# Mutating a minibinder against ribosomal RNA large subunit methyltransferase H

The target is ribosomal RNA large subunit methyltransferase H from Weeksellaceae.

Target sequence: MRIKLLCVGKTDDPRLRELITYYTARLPRHWNFVLVEIPDIKAKQSADLTKKQEAKLLQQQIDSGDYNILLDENGREYTSRQFSEKMMHLQNASIKKINFLIGGAYGFSEEMYRLAQEKISLSKMTFTHQMVRLFLIEQLYRADQILQGKPYHND

Starting binder sequence: MSKKRPVLVIEYGNGSTFELDLPGLSESFIELYLSLFRDEGKKNKEESATVRIEYRDKDEEEQ

The predicted pose of the binder on its target:
Amino acid sequence: MRIKLLCVGKTDDPRLRELITYYTARLPRHWNFVLVEIPDIKAKQSADLTKKQEAKLLQQQIDSGDYNILLDENGREYTSRQFSEKMMHLQNASIKKINFLIGGAYGFSEEMYRLAQEKISLSKMTFTHQMVRLFLIEQLYRADQILQGKPYHND
Amino acid sequence: MSKKRPVLVIEYGNGSTFELDLPGLSESFIELYLSLFRDEGKKNKEESATVRIEYRDKDEEEQ
Repeated sequence: MRIKLLCVGKTDDPRLRELITYYTARLPRHWNFVLVEIPDIKAKQSADLTKKQEAKLLQQQIDSGDYNILLDENGREYTSRQFSEKMMHLQNASIKKINFLIGGAYGFSEEMYRLAQEKISLSKMTFTHQMVRLFLIEQLYRADQILQGKPYHND
Repeated sequence: MSKKRPVLVIEYGNGSTFELDLPGLSESFIELYLSLFRDEGKKNKEESATVRIEYRDKDEEEQ
């Protein structure tokens, strides 16, 4: 099962990049995890036009038949254990490609909401969309640990 | 011998909290989390948040 994280804009903070690198390096090789950062759209224009342009760029990274999950503050909330169970279900359902999507500053276009199979929230609190990248990648790592029957601990 | 697990705790001015377990991280990575989340709290001007590490006993929910 391949996993992609599709994001809008670069990860700027070097502390955040270091933590993301740490967890990414520890994900199972069979997930073939890829972080894709599409360009920020810097044109002075309406939020709606920006979201539509972001949606086009995001869709270029998505294939027909992919299972698309939006990270959205209004999505279903998951504990780490519930998220690991979610990942197990997707694996057992023979899902071959999962795309996790994090929108830009304005959120997602209507087209992206229609494209998605579901919406999730990994936190009750509002965080920047760059910080959410770290949360998701850490939760993927934790989910793999739980699925392998390992106690999640300091080593 | 069980080690206590580090938990990052953000406590907001309205009394709500956010918690993140950080098992398996070295002290230097825990400090990266602290630094990062403290700066995030400062950018969020409407919420006076504190960020700390608590060391808690391991979870015994599953055997």

Every structure and binding effect here comes from computation, not measurement.

## Candidate 1

Q: How does the starting binder respond to Asp21Asn in its second strand and Asp39Met in its helix?

A: The pair is predicted to be harmful. Asn21 keeps the backbone hydrogen bond to target Arg142. Met39 touches target Arg15 but, being uncharged, cannot replace the aspartate's salt bridge, which is the likelier cost.

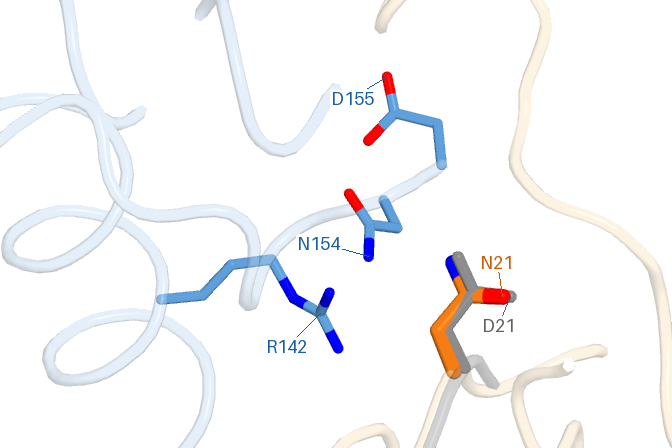
Asp21Asn with target Arg142, Asn154 and Asp155, showing the old side chain in gray, the new in orange and the target's residues in blue. The close-ups each come from a single predicted structure, whose polar contacts are dashed; the text goes by what most predictions agree on, which may be fewer bonds.

## Candidate 2

Q: What follows from Lys4Ala in the first strand and Leu32Arg in the helix?

A: The calculation disfavors them. Binder position 4 has no lasting target contact either way. Leu32 lies against target Arg15, Glu18 and Leu19, whereas Arg32 holds none of them, perhaps because its charge suits neither the greasy leucine nor the positive arginine.

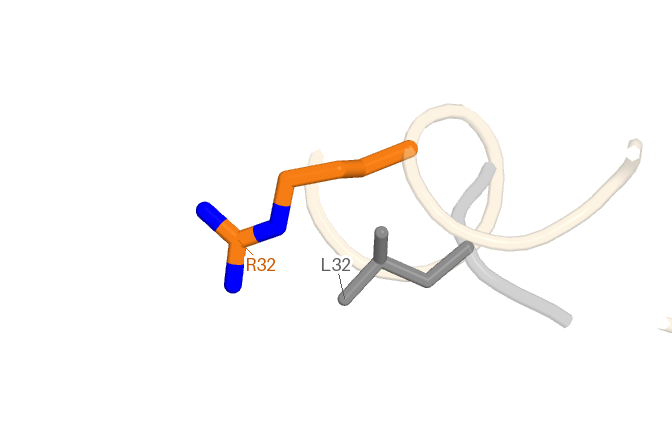
Leu32Arg, with the old binder laid onto the new pose and no target residue near enough to draw.

## Candidate 3

Q: What about Lys3Asn near the N-terminus with Gly41Ala in the helix?

A: This combination is predicted to be helpful and becomes the parent sequence. Neither position steadily touches the target, before or after, although binder Asn44 gains a hydrogen bond to the backbone of target Thr126. Alanine generally stabilizes helices better than glycine, a possible explanation, but the mutations are not tested separately.

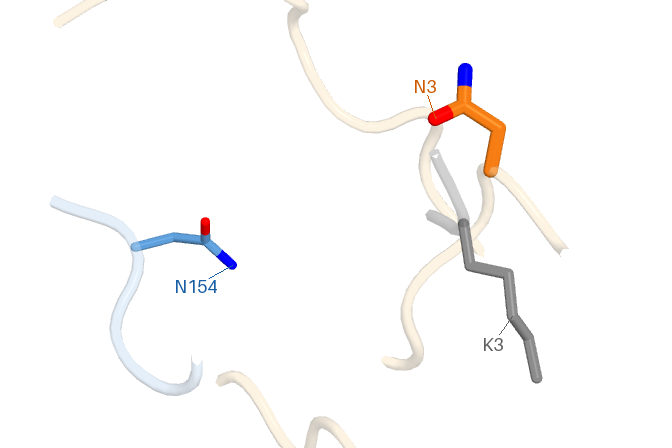
Lys3Asn with target Asn154.

## Candidate 4

Q: How do Phe29Ile in the helix and Gln63Asn at the C-terminus fare?

A: They are predicted to be harmless but no improvement, so the parent sequence stays. Phe29 spans target Glu18, Leu19 and Tyr22, while the smaller isoleucine reaches only Tyr22. The full aromatic ring appears dispensable. Binder residue 63 remains free of the target.

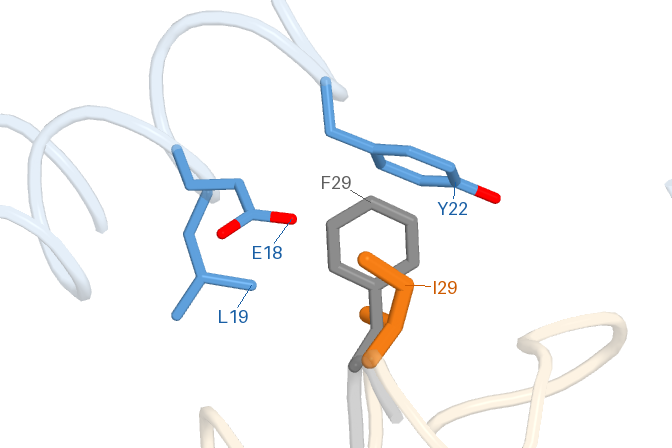
Phe29Ile with target Glu18, Leu19 and Tyr22.

## Candidate 5

Q: Suppose Gln63Asn is paired with Leu25His, in the loop before the helix?

A: The calculation neither favors nor disfavors this, and it is not kept. Leu25 only leans on target Tyr22, whereas histidine's polar ring contacts and hydrogen-bonds to both Tyr22 and Tyr23. Binder Phe29 trades target Glu18 for Tyr23, and the Asn44 bond disappears, possibly offsetting the gain.

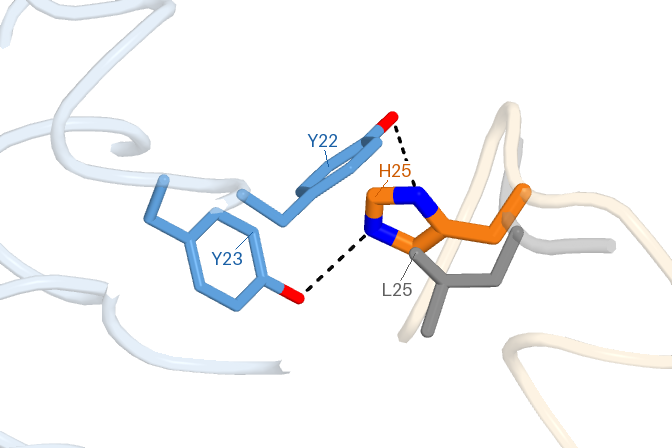
Leu25His with target Tyr22 and Tyr23.

## Candidate 6

Q: What is the effect of Asn3Asp near the N-terminus and Glu40Asp in the helix?

A: The predicted effect is neutral, leaving the parent sequence unchanged. Binder position 3 still makes no steady contact. Like glutamate, Asp40 touches target Phe127 and Met131 and bonds to the Thr128 backbone. The shorter acid adds a hydrogen bond to the Thr128 side chain, without evident benefit here.

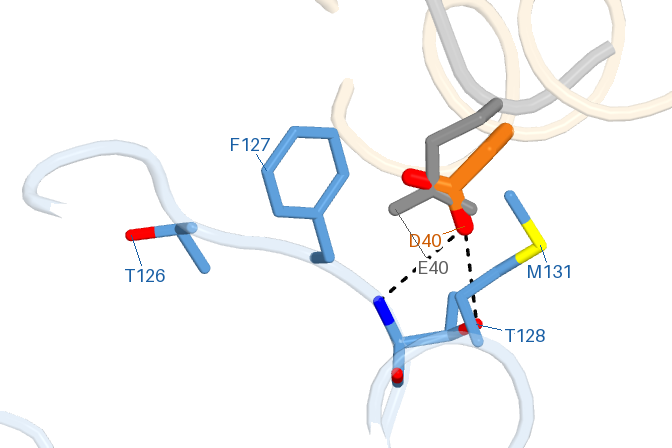
Glu40Asp with target Thr126, Phe127, Thr128 and Met131.

## Candidate 7

Q: What happens when the helix takes Phe29Tyr and Tyr33Met?

A: The result is disfavored by the calculation. Tyr29 gains a hydrogen bond to target Glu18 but leaves Leu19. Met33 still nestles against target Leu19, Tyr23 and Leu134, yet lacks the hydroxyl that bonded to Tyr23. Binder Asp21 also loses its backbone bond to target Arg142. Any of these losses could contribute.

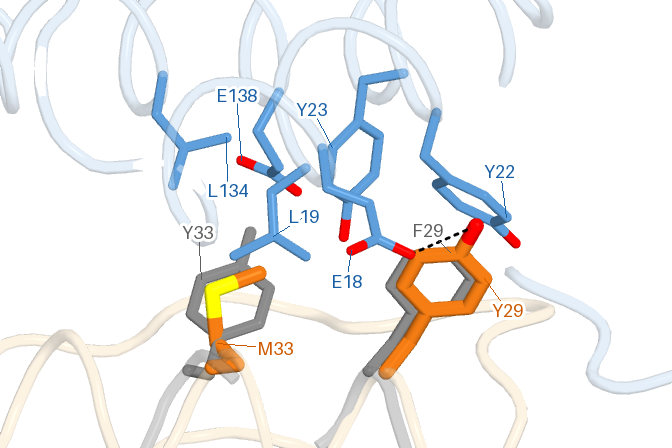
Tyr33Met and Phe29Tyr with target Glu18, Leu19, Tyr22, Tyr23, Leu134 and Glu138.

## Candidate 8

Q: What do Tyr12Phe in the first strand and Ala49Arg in a loop after the helix do?

A: Together they are predicted to be harmless, without displacing the parent sequence. Binder residue 12 slips away from target Met125. The long Arg49 reaches the backbone of target Thr126, which alanine did not, while binder Asn44 lets go of it. This looks like an even exchange.

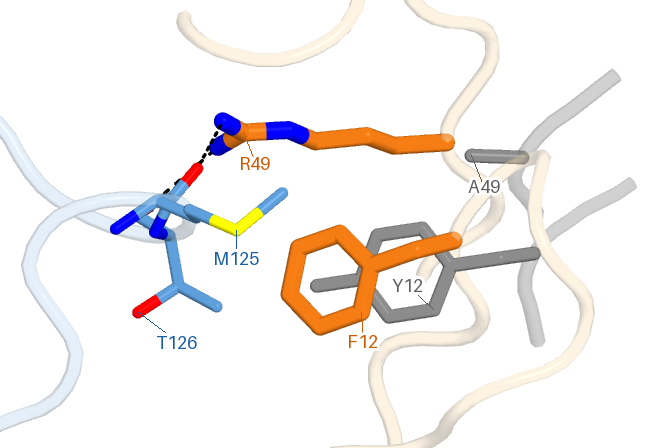
Tyr12Phe and Ala49Arg with target Met125 and Thr126.

## Candidate 9

Q: How does the helix fare with Leu36Tyr and Asp39Tyr?

A: Harmful is the prediction. Tyr36 keeps leucine's contacts with target Leu16 and Met131 and extends to Asp13 and Arg15. Tyr39 rests against Asp13 and Arg15 too, but the salt bridge is gone, as is the Asn44 bond. As in candidate 1, mere contact with Arg15 seems a poor substitute for opposite charge.

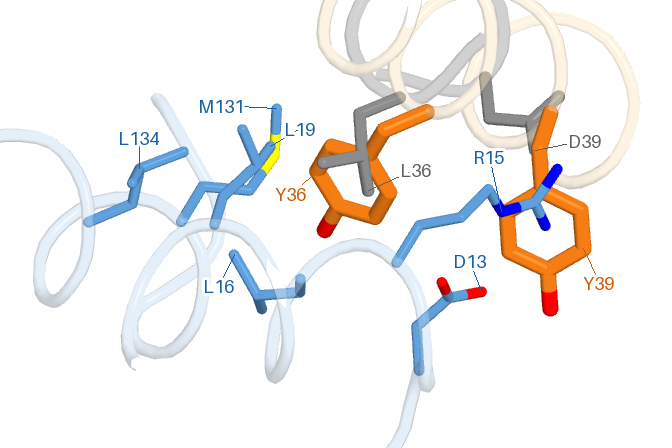
Leu36Tyr and Asp39Tyr with target Asp13, Arg15, Leu16, Leu19, Met131 and Leu134.

## Candidate 10

Q: What comes of Pro23Leu in the loop before the helix, together with Phe29Asn?

A: This candidate is disfavored by the calculation. Leu23 abandons proline's contact with target Tyr152. Asn29 retains only target Leu19, though binder Gly24 gains a backbone bond to Tyr22. Since isoleucine is tolerated at 29, asparagine may be too small and polar, but losing the rigid proline could also matter.

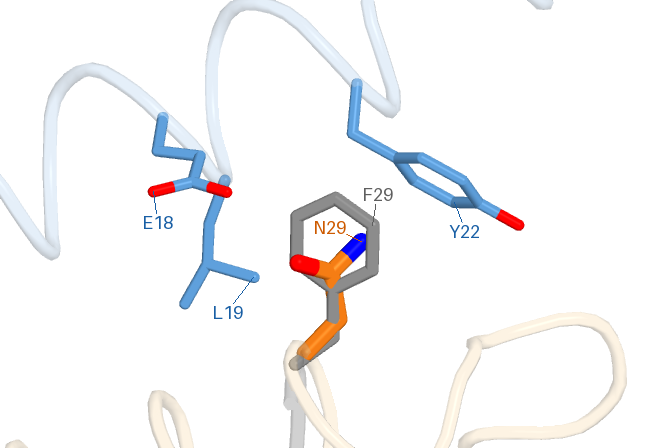
Phe29Asn with target Glu18, Leu19 and Tyr22.

## Candidate 11

Q: And if Tyr12Phe in the first strand accompanies Phe29Tyr in the helix?

A: The calculation finds little difference, so the parent sequence stands. Both rings preserve their contacts: Phe12 with target Met125, and Tyr29 with target Glu18, Leu19 and Tyr22. A hydroxyl seems optional at either position, which points toward Tyr33Met as the problem in candidate 7.

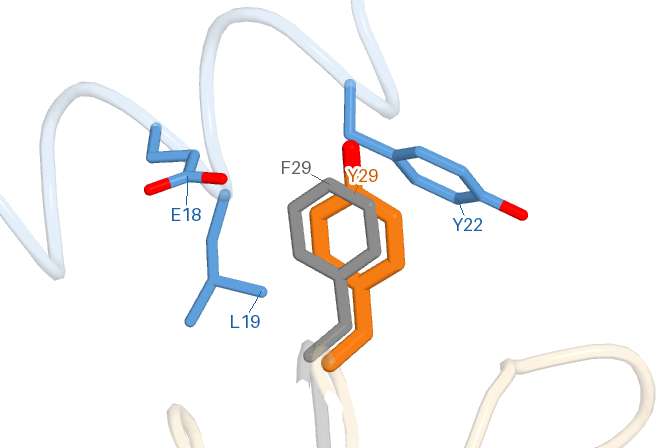
Phe29Tyr with target Glu18, Leu19 and Tyr22.

## Candidate 12

Q: What results from combining Leu25His in the loop with Phe29Ile in the helix?

A: The calculation favors this pair, making it the new parent sequence. His25 extends leucine's contact with target Tyr22 to Tyr23 and Tyr152, and hydrogen-bonds to Tyr23. Ile29 gives up target Glu18 but keeps Leu19 and Tyr22. Each mutation is neutral alongside Gln63Asn, so they may cooperate, with the smaller isoleucine letting histidine settle among the tyrosines. The Asn44 bond is lost, suggesting it is not essential.

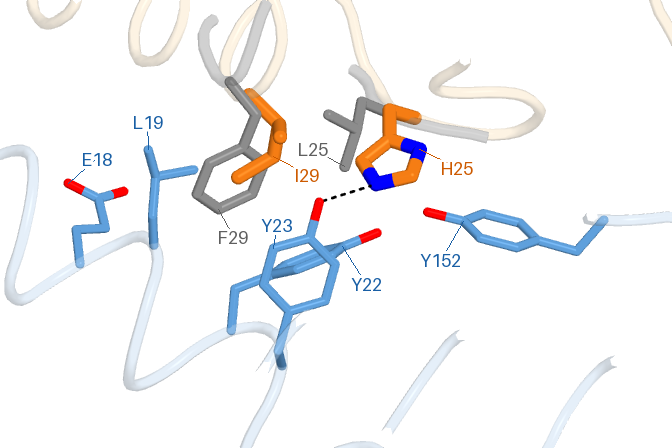
Leu25His and Phe29Ile with target Glu18, Leu19, Tyr22, Tyr23 and Tyr152.

## Candidate 13

Q: How do Leu36Lys in the helix and Glu62Ala in the tail compare with the parent sequence?

A: They are predicted to be severely harmful. Lys36 forms a salt bridge with target Asp13, but brings a charge to the hydrophobic Leu16 and Met131, close to the like-charged Arg15. Binder Asp39 also ends up near the negative Asp13. These mismatches probably outweigh the bridge. Ala62 loses only a glancing contact with target Asp155.

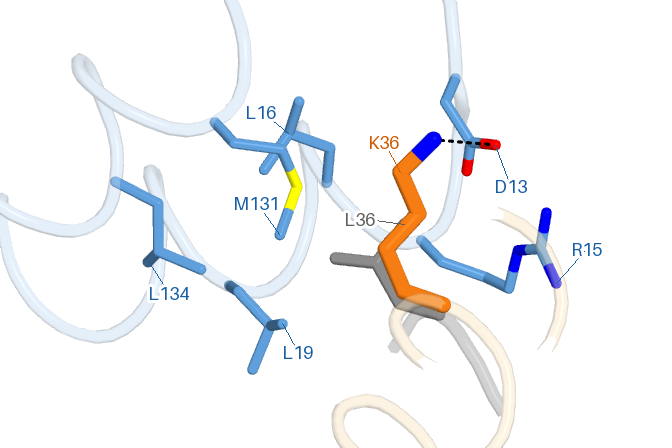
Leu36Lys with target Asp13, Arg15, Leu16, Leu19, Met131 and Leu134.

## Candidate 14

Q: What do Asp59Glu and Glu62Asp do in the tail?

A: These swaps are predicted to be harmless, and are not adopted. Both preserve charge. Binder residue 59 has no stable contact either way, and residue 62 stops grazing target Asp155, so there is apparently little to lose.

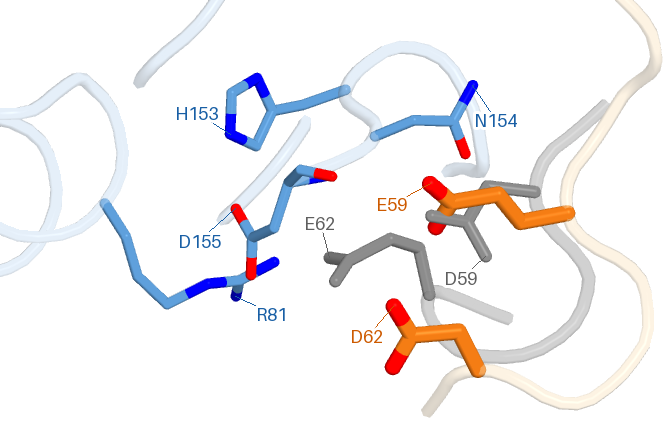
Glu62Asp and Asp59Glu with target Arg81, His153, Asn154 and Asp155.

## Candidate 15

Q: What is the outcome of Tyr33His and Glu40Asp, both in the helix?

A: They are predicted to be helpful, and both enter the parent sequence. His33 releases target Leu134 but keeps Leu19 and, unlike methionine, the hydrogen bond to Tyr23. Glu40 touches only target Met131 here, while Asp40 adds Phe127 and bonds to the backbone and side chain of Thr128. Binder Leu20 also gains target Glu138 and Arg142, and binder His25 moves its hydrogen bond from Tyr23 to Tyr22. Glu40Asp is neutral in candidate 6, but that background differs, so neither mutation can claim sole credit.

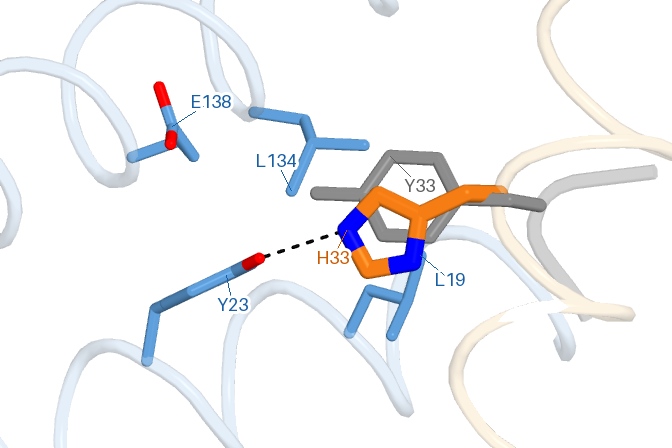
Tyr33His with target Leu19, Tyr23, Leu134 and Glu138.

## Candidate 16

Q: Where does Tyr12Phe in the first strand lead when joined by Pro23Gln in the loop?

A: The pair is neither favored nor disfavored by the calculation, and is set aside. Phe12 stays against target Met125, while Gln23 drops proline's contact with target Tyr152. Binder His25 loses its hydrogen bond to Tyr152 but gains contact with Tyr141. Proline is apparently replaceable, which casts more suspicion on Asn29 in candidate 10.

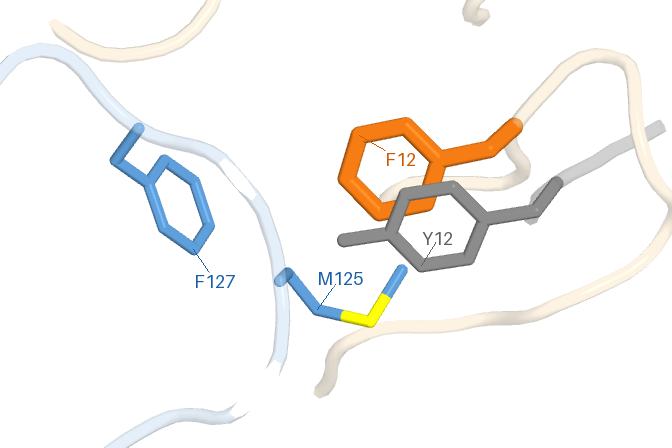
Tyr12Phe with target Met125 and Phe127.

## Candidate 17

Q: What about Leu22His just after the second strand, with Glu61Thr in the tail?

A: The calculation strongly disfavors them. Leu22 only brushes target Tyr23, Arg142 and Tyr152, while His22 bonds to Glu138 and presses against Arg142. Meanwhile, binder Leu20 loses Arg142, binder His25 loses Tyr152, and Thr61 gives up glutamate's contact with target Asn154. The polar ring may disturb its neighbors, although the tail mutation could share the blame.

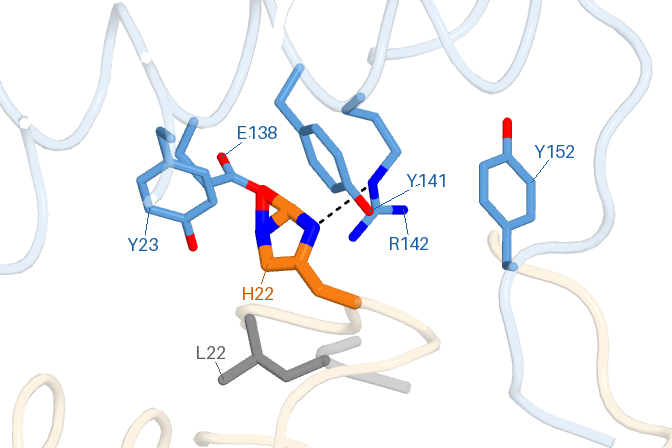
Leu22His with target Tyr23, Glu138, Tyr141, Arg142 and Tyr152.

## Candidate 18

Q: How do Pro23Trp in the loop and Ser35Glu in the helix perform?

A: They are predicted to be harmful. Trp23 keeps proline's contact with target Tyr152, but binder His25 loses that tyrosine, perhaps displaced by the bulky ring. Glu35 only skims target Arg15, to which serine hydrogen-bonds. Opposite charge does not guarantee a salt bridge when the geometry is unsuitable.

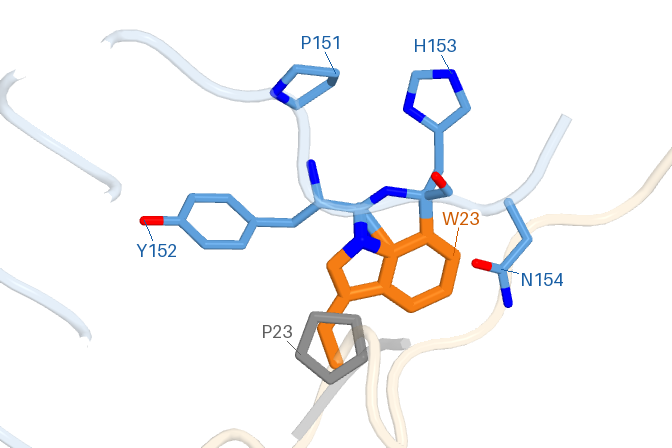
Pro23Trp with target Pro151, Tyr152, His153 and Asn154.

## What this target wants from a binder

Candidate 15 is the best overall, carrying Lys3Asn, Leu25His, Phe29Ile, Tyr33His, Glu40Asp and Gly41Ala. The calculation greatly favors it over the start and models its interface with confidence.

Final binder sequence: MSNKRPVLVIEYGNGSTFELDLPGHSESIIELHLSLFRDDAKKNKEESATVRIEYRDKDEEEQ

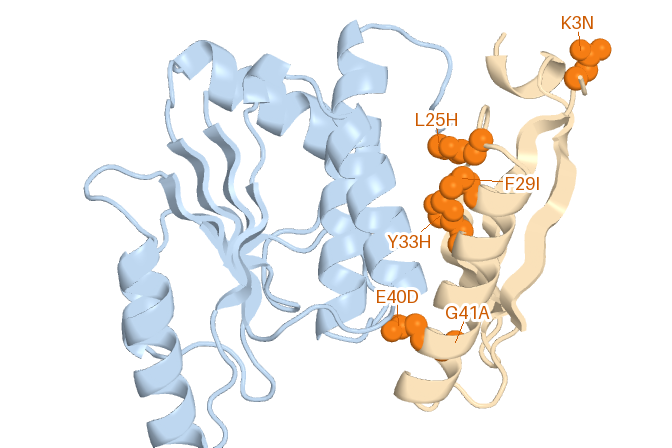
The final complex, with the target in pale blue, the binder in pale orange and side chains that differ from the start as orange spheres.

The predictions favor a hydrophobic helix face, with binder Ile29, Leu32 and Leu36 covering target Leu16, Leu19, Tyr22 and Met131. Binder Phe18 and Phe37, never varied, meet target Phe127, and an aromatic ring at binder position 12 suits Met125.

Around this core they favor well-placed polar groups: histidines at binder positions 25 and 33 for the target's tyrosines, Ser35 and an acidic Asp39 for target Arg15, and a short acid at 40 for Thr128. Binder positions 59, 62 and 63 tolerate conservative changes.

Although mutations are only tested in pairs, the predictions argue against positive charge at binder positions 32 and 36, losing the acid at 39, methionine at 33, asparagine at 29, histidine at 22, and tryptophan at 23 together with glutamate at 35. A new hydrogen bond or salt bridge is no assurance of a predicted gain when it unsettles the surrounding contacts.